# Reshaping a minibinder for the ferric uptake regulation protein

The target was the ferric uptake regulation protein from Candidatus Cloacimonadota.

Target sequence: MEDYTKLFDTYLNSRKMKLTASRRLILEAVFSLHEHFDAEQLHQVLRSASQDISLATVYRTLPLLLQAGLIQPSPRPGARGMYEHIWGHPRHAHWVCVRCGAVQETPLDSVDPILAREARNLKFETQETSVEVKGLCWKCQNSANDSQ

Starting binder: QRARREISRLDRELQRLIRRYRRLYRKFRRSSSDGERAEYREELLIELLRILILIRRLERLARQSNGPSRREARRLVRRYMREFMRLKRKARQ

The two are predicted to dock like this:
Amino acid sequence: MEDYTKLFDTYLNSRKMKLTASRRLILEAVFSLHEHFDAEQLHQVLRSASQDISLATVYRTLPLLLQAGLIQPSPRPGARGMYEHIWGHPRHAHWVCVRCGAVQETPLDSVDPILAREARNLKFETQETSVEVKGLCWKCQNSANDSQ
Amino acid sequence: QRARREISRLDRELQRLIRRYRRLYRKFRRSSSDGERAEYREELLIELLRILILIRRLERLARQSNGPSRREARRLVRRYMREFMRLKRKARQ
């Protein structure tokens, strides 16, 4: 099971939702693509692989992936309405609430030079850096659920 | 040089995914409960999706390559597309 699958499952459970087969297939299509995509591209790939998933289901699942912090809108000019996955090539640390699944991001700019120095010391060729911090967001810290 | 390494990487990964599919297919065929069978079917569909996406990467790499690298990538695309179609038919039953 891929780490992004666990993240999405955790997020869905926090919203009292399930990682259905359709949601799982959409997730896998998203993370198998290397570049930005839109809902129609995602739907076409799923159809080509014999997945009987409606375009409507794709449109309903994309906001869930956004809220889980697994994709973001593409910042590139001309990529309006397109997305890209965050996981696998993060320029940001991801702060994941283990209760609600919300993801906040902080830049890795100040950490990158430290990691580059250590990679040189190890004679290591870095291809990918991922930083994830798990905890409780401010809302969950102040939630009435704490009385449970 | 870069293209050749990437073609080899994709070839190895496709072989790995197909082996994984075959293992899952055997478990699917041996399943005695409807729930267990449905879970294995879901995994088979995920592997088919992963295989197709890697074949599409190989197609793109072929278009971006010249000479021997293009010919090798095209050969692998044809090989893996035939295998994908066979596995797809098995999963739809």

All structures and binding effects here were predicted by a model, and experiments might show otherwise.

## The second helix and its surroundings

The first mutant changed binder glutamate 42 to aspartate and lysine 88 to glutamate. Glu42, on helix 2, had rested against target Ala21, and Lys88, on helix 3, against target Ser50. The pair hurt predicted binding, and no reliable complex emerged. Either the shortening or the charge reversal could have been responsible.

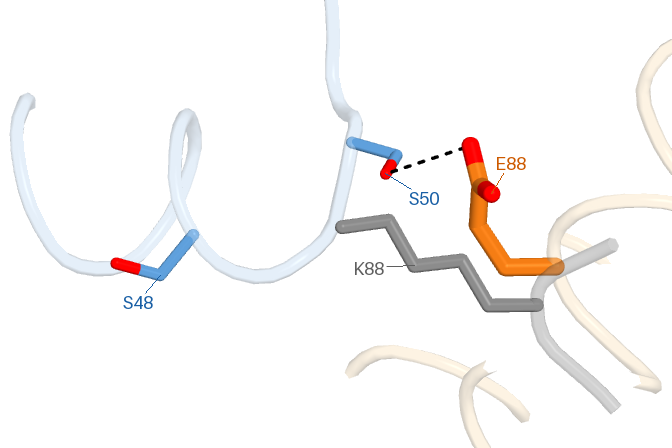
Lysine 88 to glutamate near target Ser48 and Ser50, with the old side chain gray, the new one orange and target residues blue. Only one of the repeated predictions is pictured each time, with dashes for its possible hydrogen bonds; a bond that most other predictions lack is treated as absent in the text.

Next came glutamate 43 to aspartate and leucine 49 to alanine. Binder Glu43 had formed a salt bridge with target Arg24, while Leu49 lay among target Leu25, Glu28, Ala29, Leu46 and Ala49. The computed verdict was a loss. The binder's placement became uncertain, perhaps because alanine left that largely nonpolar patch uncovered.

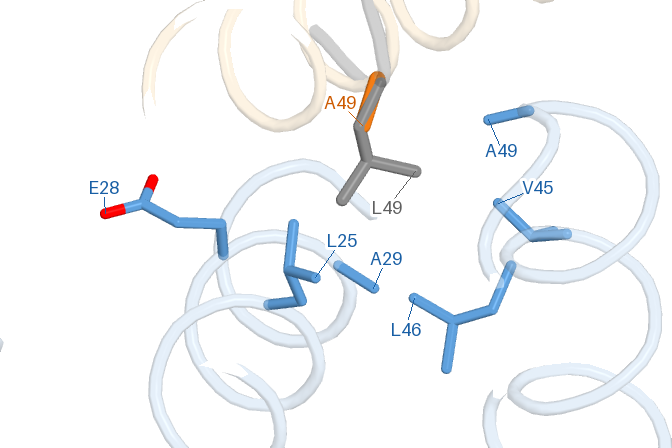
Leucine 49 to alanine, overlaid on the earlier pose, near target Leu25, Ala29 and Leu46.

Another mutant combined leucine 49 to isoleucine, at that same patch, with leucine 52 to valine, where the leucine had touched target Ser48 and Ala49. When these were modeled, the complex was greatly stabilized, and this became the baseline. Ile49 contacted target Leu25, Ala29 and Leu46, while Val52 and, newly, binder Phe84 met target Ser48. The compact, branched side chains may have let the helices settle better, though neither mutation was tested alone.

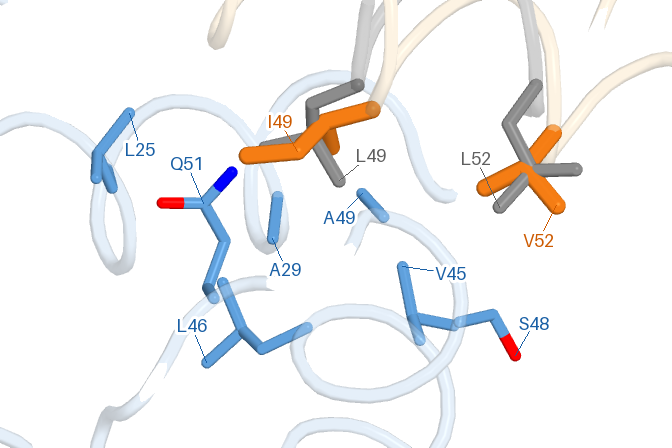
Leucine 49 to isoleucine and leucine 52 to valine, near target Leu25, Ala29, Leu46 and Ser48.

Glutamate 42 to leucine was paired with leucine 45 to glutamine. In the baseline, Glu42 bridged to target Arg24, and Leu45 touched target Leu25 and Gln51. This mutant outperformed the baseline in predicted binding and replaced it. Leu42 now lay against target Leu25 and Gln45 against target Gln51, although binder Glu43 lost its bridge to target Arg24. Matching nonpolar with nonpolar and polar with polar plausibly outweighed the lost charge pairs.

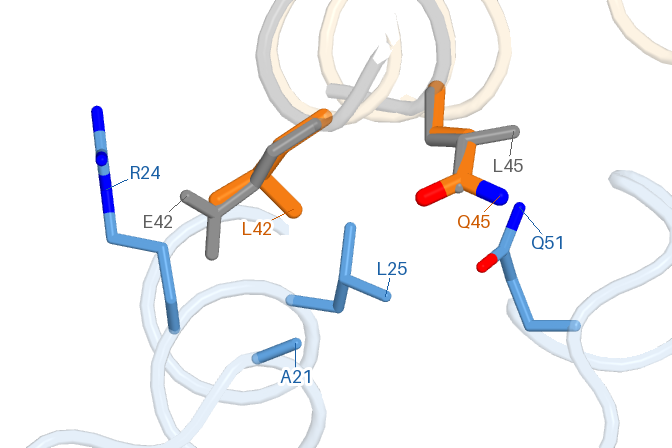
Glutamate 42 to leucine and leucine 45 to glutamine, near target Arg24, Leu25 and Gln51.

## Around target Arg24 and Glu28

Glutamate 6 to tyrosine came with isoleucine 46 to leucine. Glu6, on binder helix 1, had no lasting target contact, whereas Ile46 leaned on target Arg24 and Glu28. Computationally, the mutant bound less favorably than the baseline. Tyr6 found no steady partner, Leu46 added target Leu25, binder Arg50 pressed against target Glu28, and binder Arg57 hydrogen-bonded to the backbone of target Ser32. These added contacts did not explain the loss.

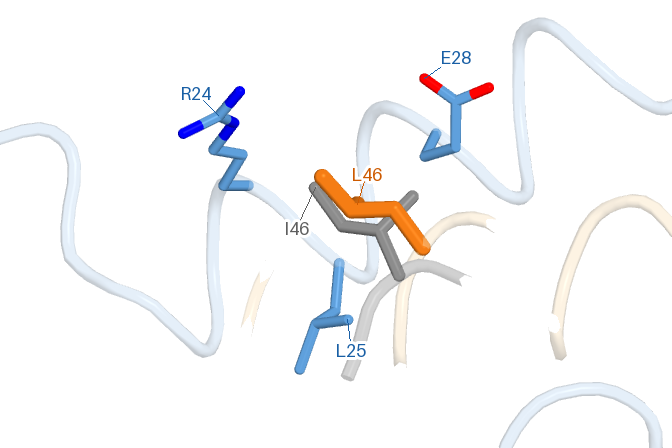
Isoleucine 46 to leucine, beside target Arg24, Leu25 and Glu28.

The next mutations were leucine 48 to valine and arginine 50 to methionine. Leu48 had only grazed target Ala49, while Arg50 formed a salt bridge with target Glu28. With both introduced, predicted affinity fell sharply, and the binder could not be placed reliably. Methionine carries no charge, so the missing bridge was a likely cause, though valine's weaker preference for helices may have contributed.

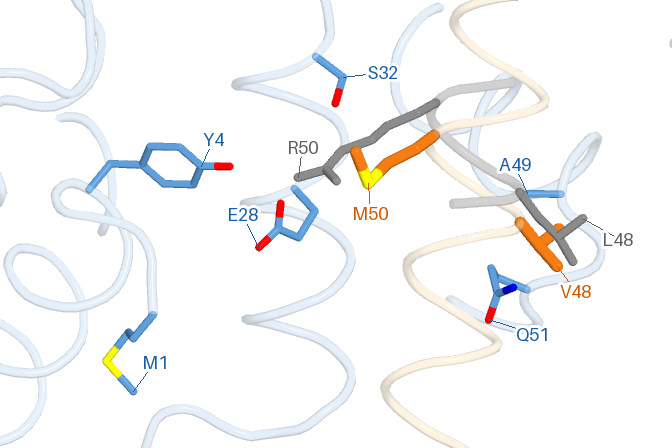
Arginine 50 to methionine and leucine 48 to valine, near target Tyr4, Glu28, Ser32 and Ala49.

## The nonpolar center and its neighbors

Isoleucine 49 to valine and isoleucine 53 to valine each removed one carbon. Ile49 had touched target Leu25, Ala29 and Leu46, and Ile53 had touched target Ala29, Ser32, Leu33 and Val45. Predicted binding hardly changed, and the baseline stayed. Val49 met target Ala29 and Ala49, Val53 gave up target Ala29, and binder Arg60 lost its salt bridge to target Glu35. Modest trimming seemed tolerable when the side chains stayed nonpolar.

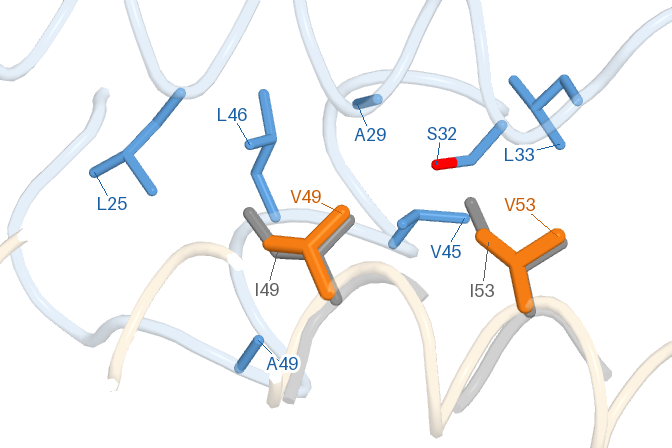
Isoleucines 49 and 53 to valine, near target Ala29, Ser32, Leu33, Val45 and Ala49.

Isoleucine 49 to glutamine, at the same nonpolar patch, was combined with arginine 56 to methionine, where the arginine had rested on target Val45. The predicted verdict was a large loss, with no dependable bound arrangement. Burying a polar amide among hydrocarbon side chains was probably costly, but its effect could not be separated from that of Met56.

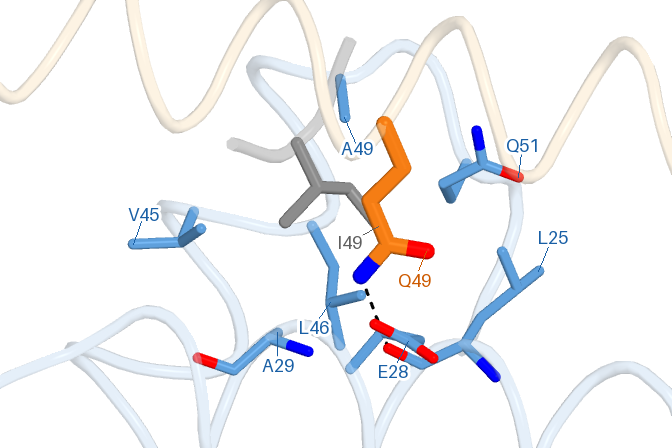
Isoleucine 49 to glutamine, among target Leu25, Ala29 and Leu46.

Isoleucine 46 to tryptophan and phenylalanine 84 to tyrosine followed. Ile46 had lain against target Arg24 and Glu28, and Phe84 against target Ser48. When the pair was modeled, the complex was strongly destabilized and its geometry became uncertain. Tryptophan's double ring may have been too bulky, although the added hydroxyl on Tyr84 could also have mattered.

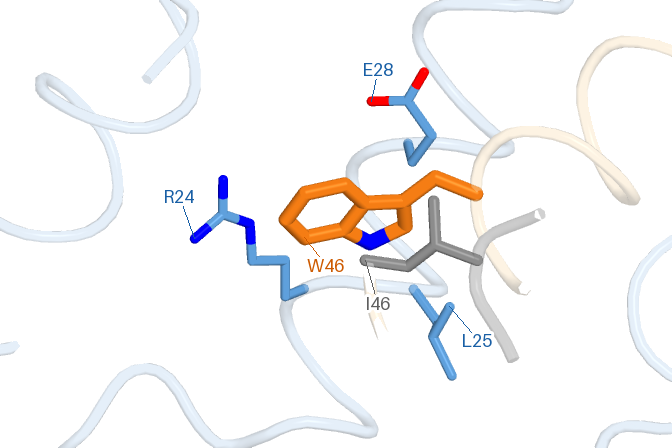
Isoleucine 46 to tryptophan, beside target Arg24, Leu25 and Glu28.

Isoleucine 49 to leucine restored the original residue at the nonpolar patch, while phenylalanine 84 to glutamate replaced the ring touching target Ser48. This mutant roughly matched the baseline in predicted binding and was not kept. Leu49 added target Glu28 and Ala49, and Val52 also reached target Ala49. Glu84 only brushed target Ser48, and Lys88 left target Ser50. This hinted that the earlier large gain had not depended on isoleucine itself.

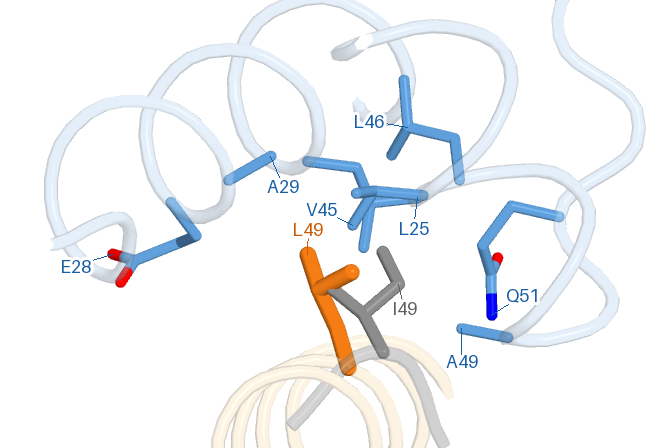
Isoleucine 49 to leucine, among target Leu25, Glu28, Ala29, Leu46 and Ala49.

Isoleucine 49 to glutamate and valine 52 to aspartate replaced the side chains facing the nonpolar patch and target Ser48, respectively. Computationally, this mutant bound far less favorably than the baseline. No trustworthy complex formed, probably because burying carboxylates strips away their water, and nearby target Glu28 could have repelled them.

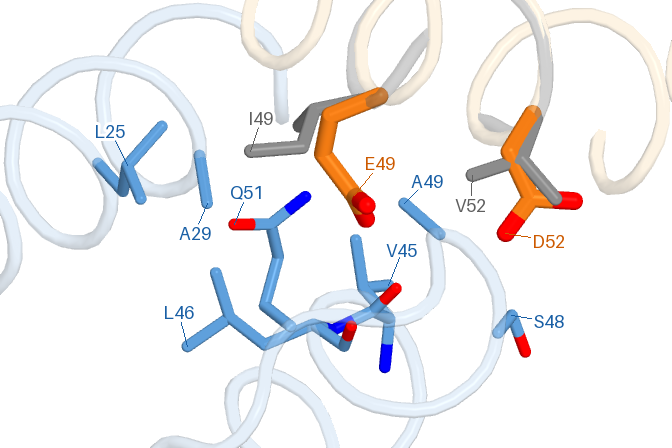
Isoleucine 49 to glutamate and valine 52 to aspartate, overlaid on the earlier pose, near target Leu25, Leu46 and Ser48.

## Between the rim and the center

Arginine 60 to asparagine was tried with lysine 88 to histidine. Arg60 had bridged to target Glu35, while Lys88 hydrogen-bonded to the backbone of target Ser48 and touched target Ala49 and Ser50. With both introduced, predicted affinity fell. Asn60 had no stable partner, His88 hydrogen-bonded to target Ser50, and binder Ile49, Val52 and Phe84 all reached target Ala49. These contacts apparently did not repay the lost salt bridge and backbone bond.

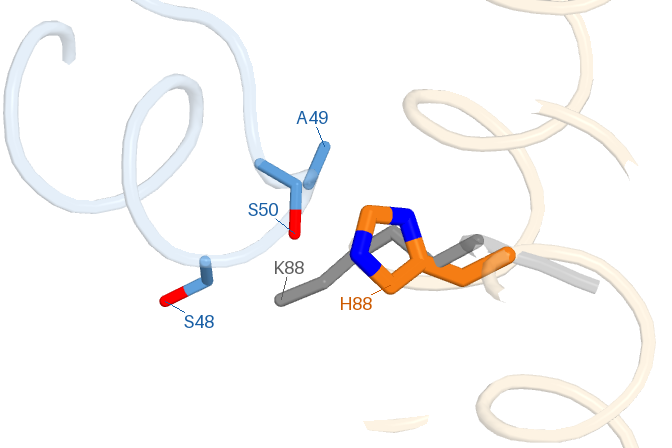
Lysine 88 to histidine, beside target Ser48, Ala49 and Ser50.

Arginine 20 to tryptophan accompanied isoleucine 49 to tyrosine. Arg20, on binder helix 1, had made no persistent target contact, whereas Ile49 sat on target Leu25, Ala29 and Leu46. The pair badly hurt predicted binding and left the pose unresolved. A large ring with a polar tip at the center seemed the likelier cause.

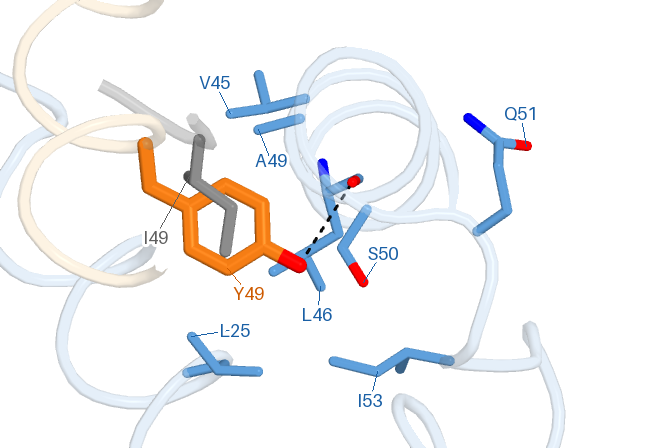
Isoleucine 49 to tyrosine, near target Leu25, Val45, Leu46 and Ala49.

Isoleucine 46 to leucine returned, now with leucine 48 to alanine. Ile46 had touched target Arg24 and Glu28, and Leu48 had skimmed target Ala49. The computed verdict was neutral, so the baseline stood. Leu46 again added target Leu25, Ala48 grazed target Ala49 and Gln51, and Val52 reached target Ala49. Meanwhile, Arg50 neared the like-charged target Arg24, and Lys88 slipped off target Ala49 and Ser50. Gains and losses may have canceled.

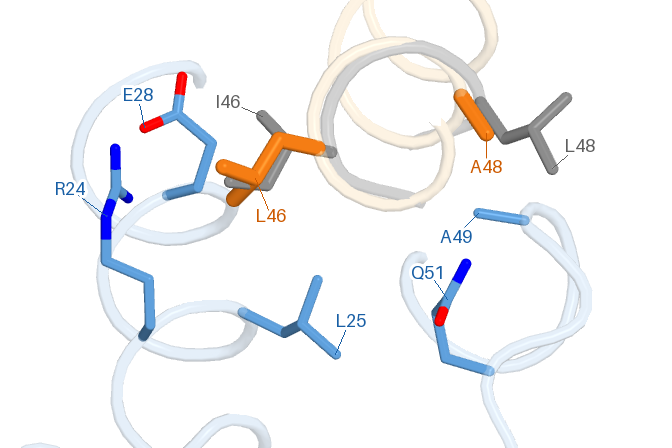
Isoleucine 46 to leucine and leucine 48 to alanine, near target Arg24, Leu25, Ala49 and Gln51.

Isoleucine 46 to tyrosine and arginine 56 to tryptophan came next. Ile46 had covered target Arg24 and Glu28, and Arg56 had met target Val45. When these were modeled, the complex was greatly destabilized, without a credible pose. Crowding was plausible, as with Trp46, though either ring could have caused it.

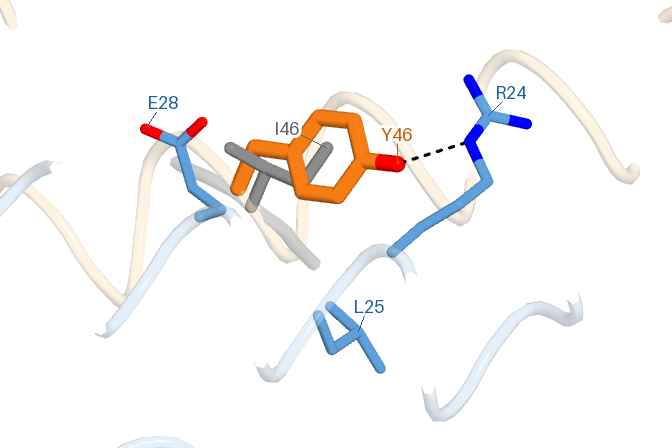
Isoleucine 46 to tyrosine, beside target Arg24, Leu25 and Glu28.

Glutamine 45 to serine shortened the residue touching target Gln51, while isoleucine 49 to tyrosine revisited the nonpolar patch. This mutant fell far short of the baseline in predicted binding, and its contacts could not be assigned. Tyr49 had now fared poorly with different partner mutations, strengthening the suspicion that it did not fit.

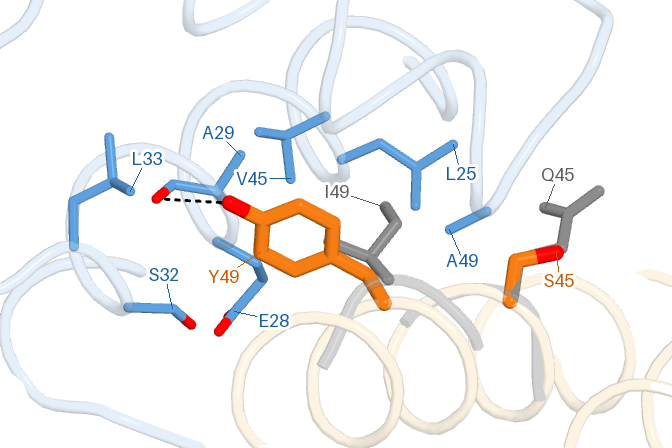
Isoleucine 49 to tyrosine and glutamine 45 to serine, near target Leu25, Glu28, Ala29 and Val45.

Arginine 20 to lysine was combined with leucine 48 to phenylalanine. Arg20 had lacked a steady target partner, and Leu48 had only brushed target Ala49. Computationally, the mutant bound comparably to the baseline, which was retained. Lys20 stayed unengaged, and Phe48 grazed target Ala49 and Gln51. Binder Ile49 and Val52 gained target Ala49, while Lys88 lost that contact and its backbone bond. Both mutated positions were probably too peripheral to matter much here.

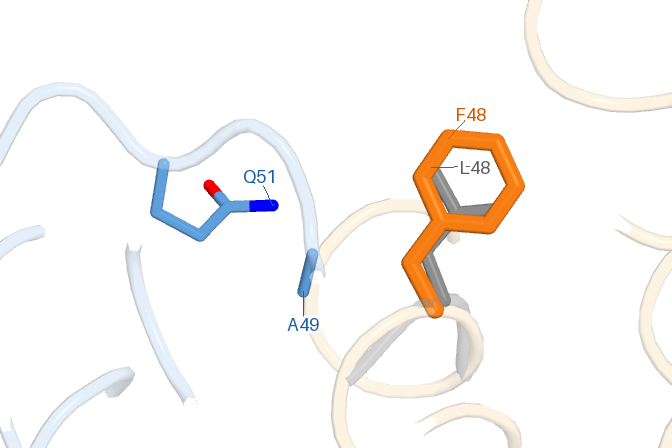
Leucine 48 to phenylalanine, beside target Ala49 and Gln51.

## The whole interface

The best design carried glutamate 42 to leucine, leucine 45 to glutamine, leucine 49 to isoleucine and leucine 52 to valine. It was predicted to bind far better than the starting binder, with a confidently modeled interface.

Final binder: QRARREISRLDRELQRLIRRYRRLYRKFRRSSSDGERAEYRLELQIELIRIVILIRRLERLARQSNGPSRREARRLVRRYMREFMRLKRKARQ

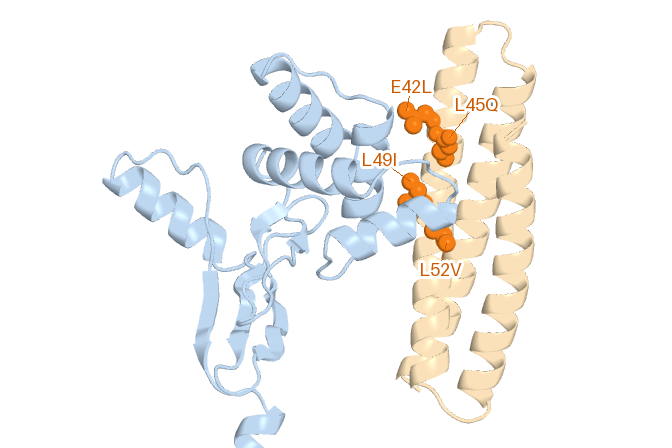
The final complex, with the target pale blue, the binder pale orange and the mutated side chains as orange spheres.

The predictions favored a helix 2 face of medium-sized aliphatic residues: Leu42, Ile46, Ile49, Val52 and Ile53. Binder position 49, facing target Leu25, Ala29 and Leu46, accepted isoleucine, leucine or valine. Around this face, they favored Gln45 beside target Gln51, Arg56 on target Val45, and positive Arg50 and Arg60 opposite target Glu28 and Glu35. From helix 3, Lys88 engaged target Ser48 through Ser50, while Phe84 appeared replaceable.

They disfavored alanine, glutamine, glutamate or tyrosine at binder position 49, aromatic rings at 46, aspartate at 52, and replacement of Arg50, Arg56, Arg60 or Lys88. Because every mutant carried paired mutations, each of these single-position preferences remained an inference.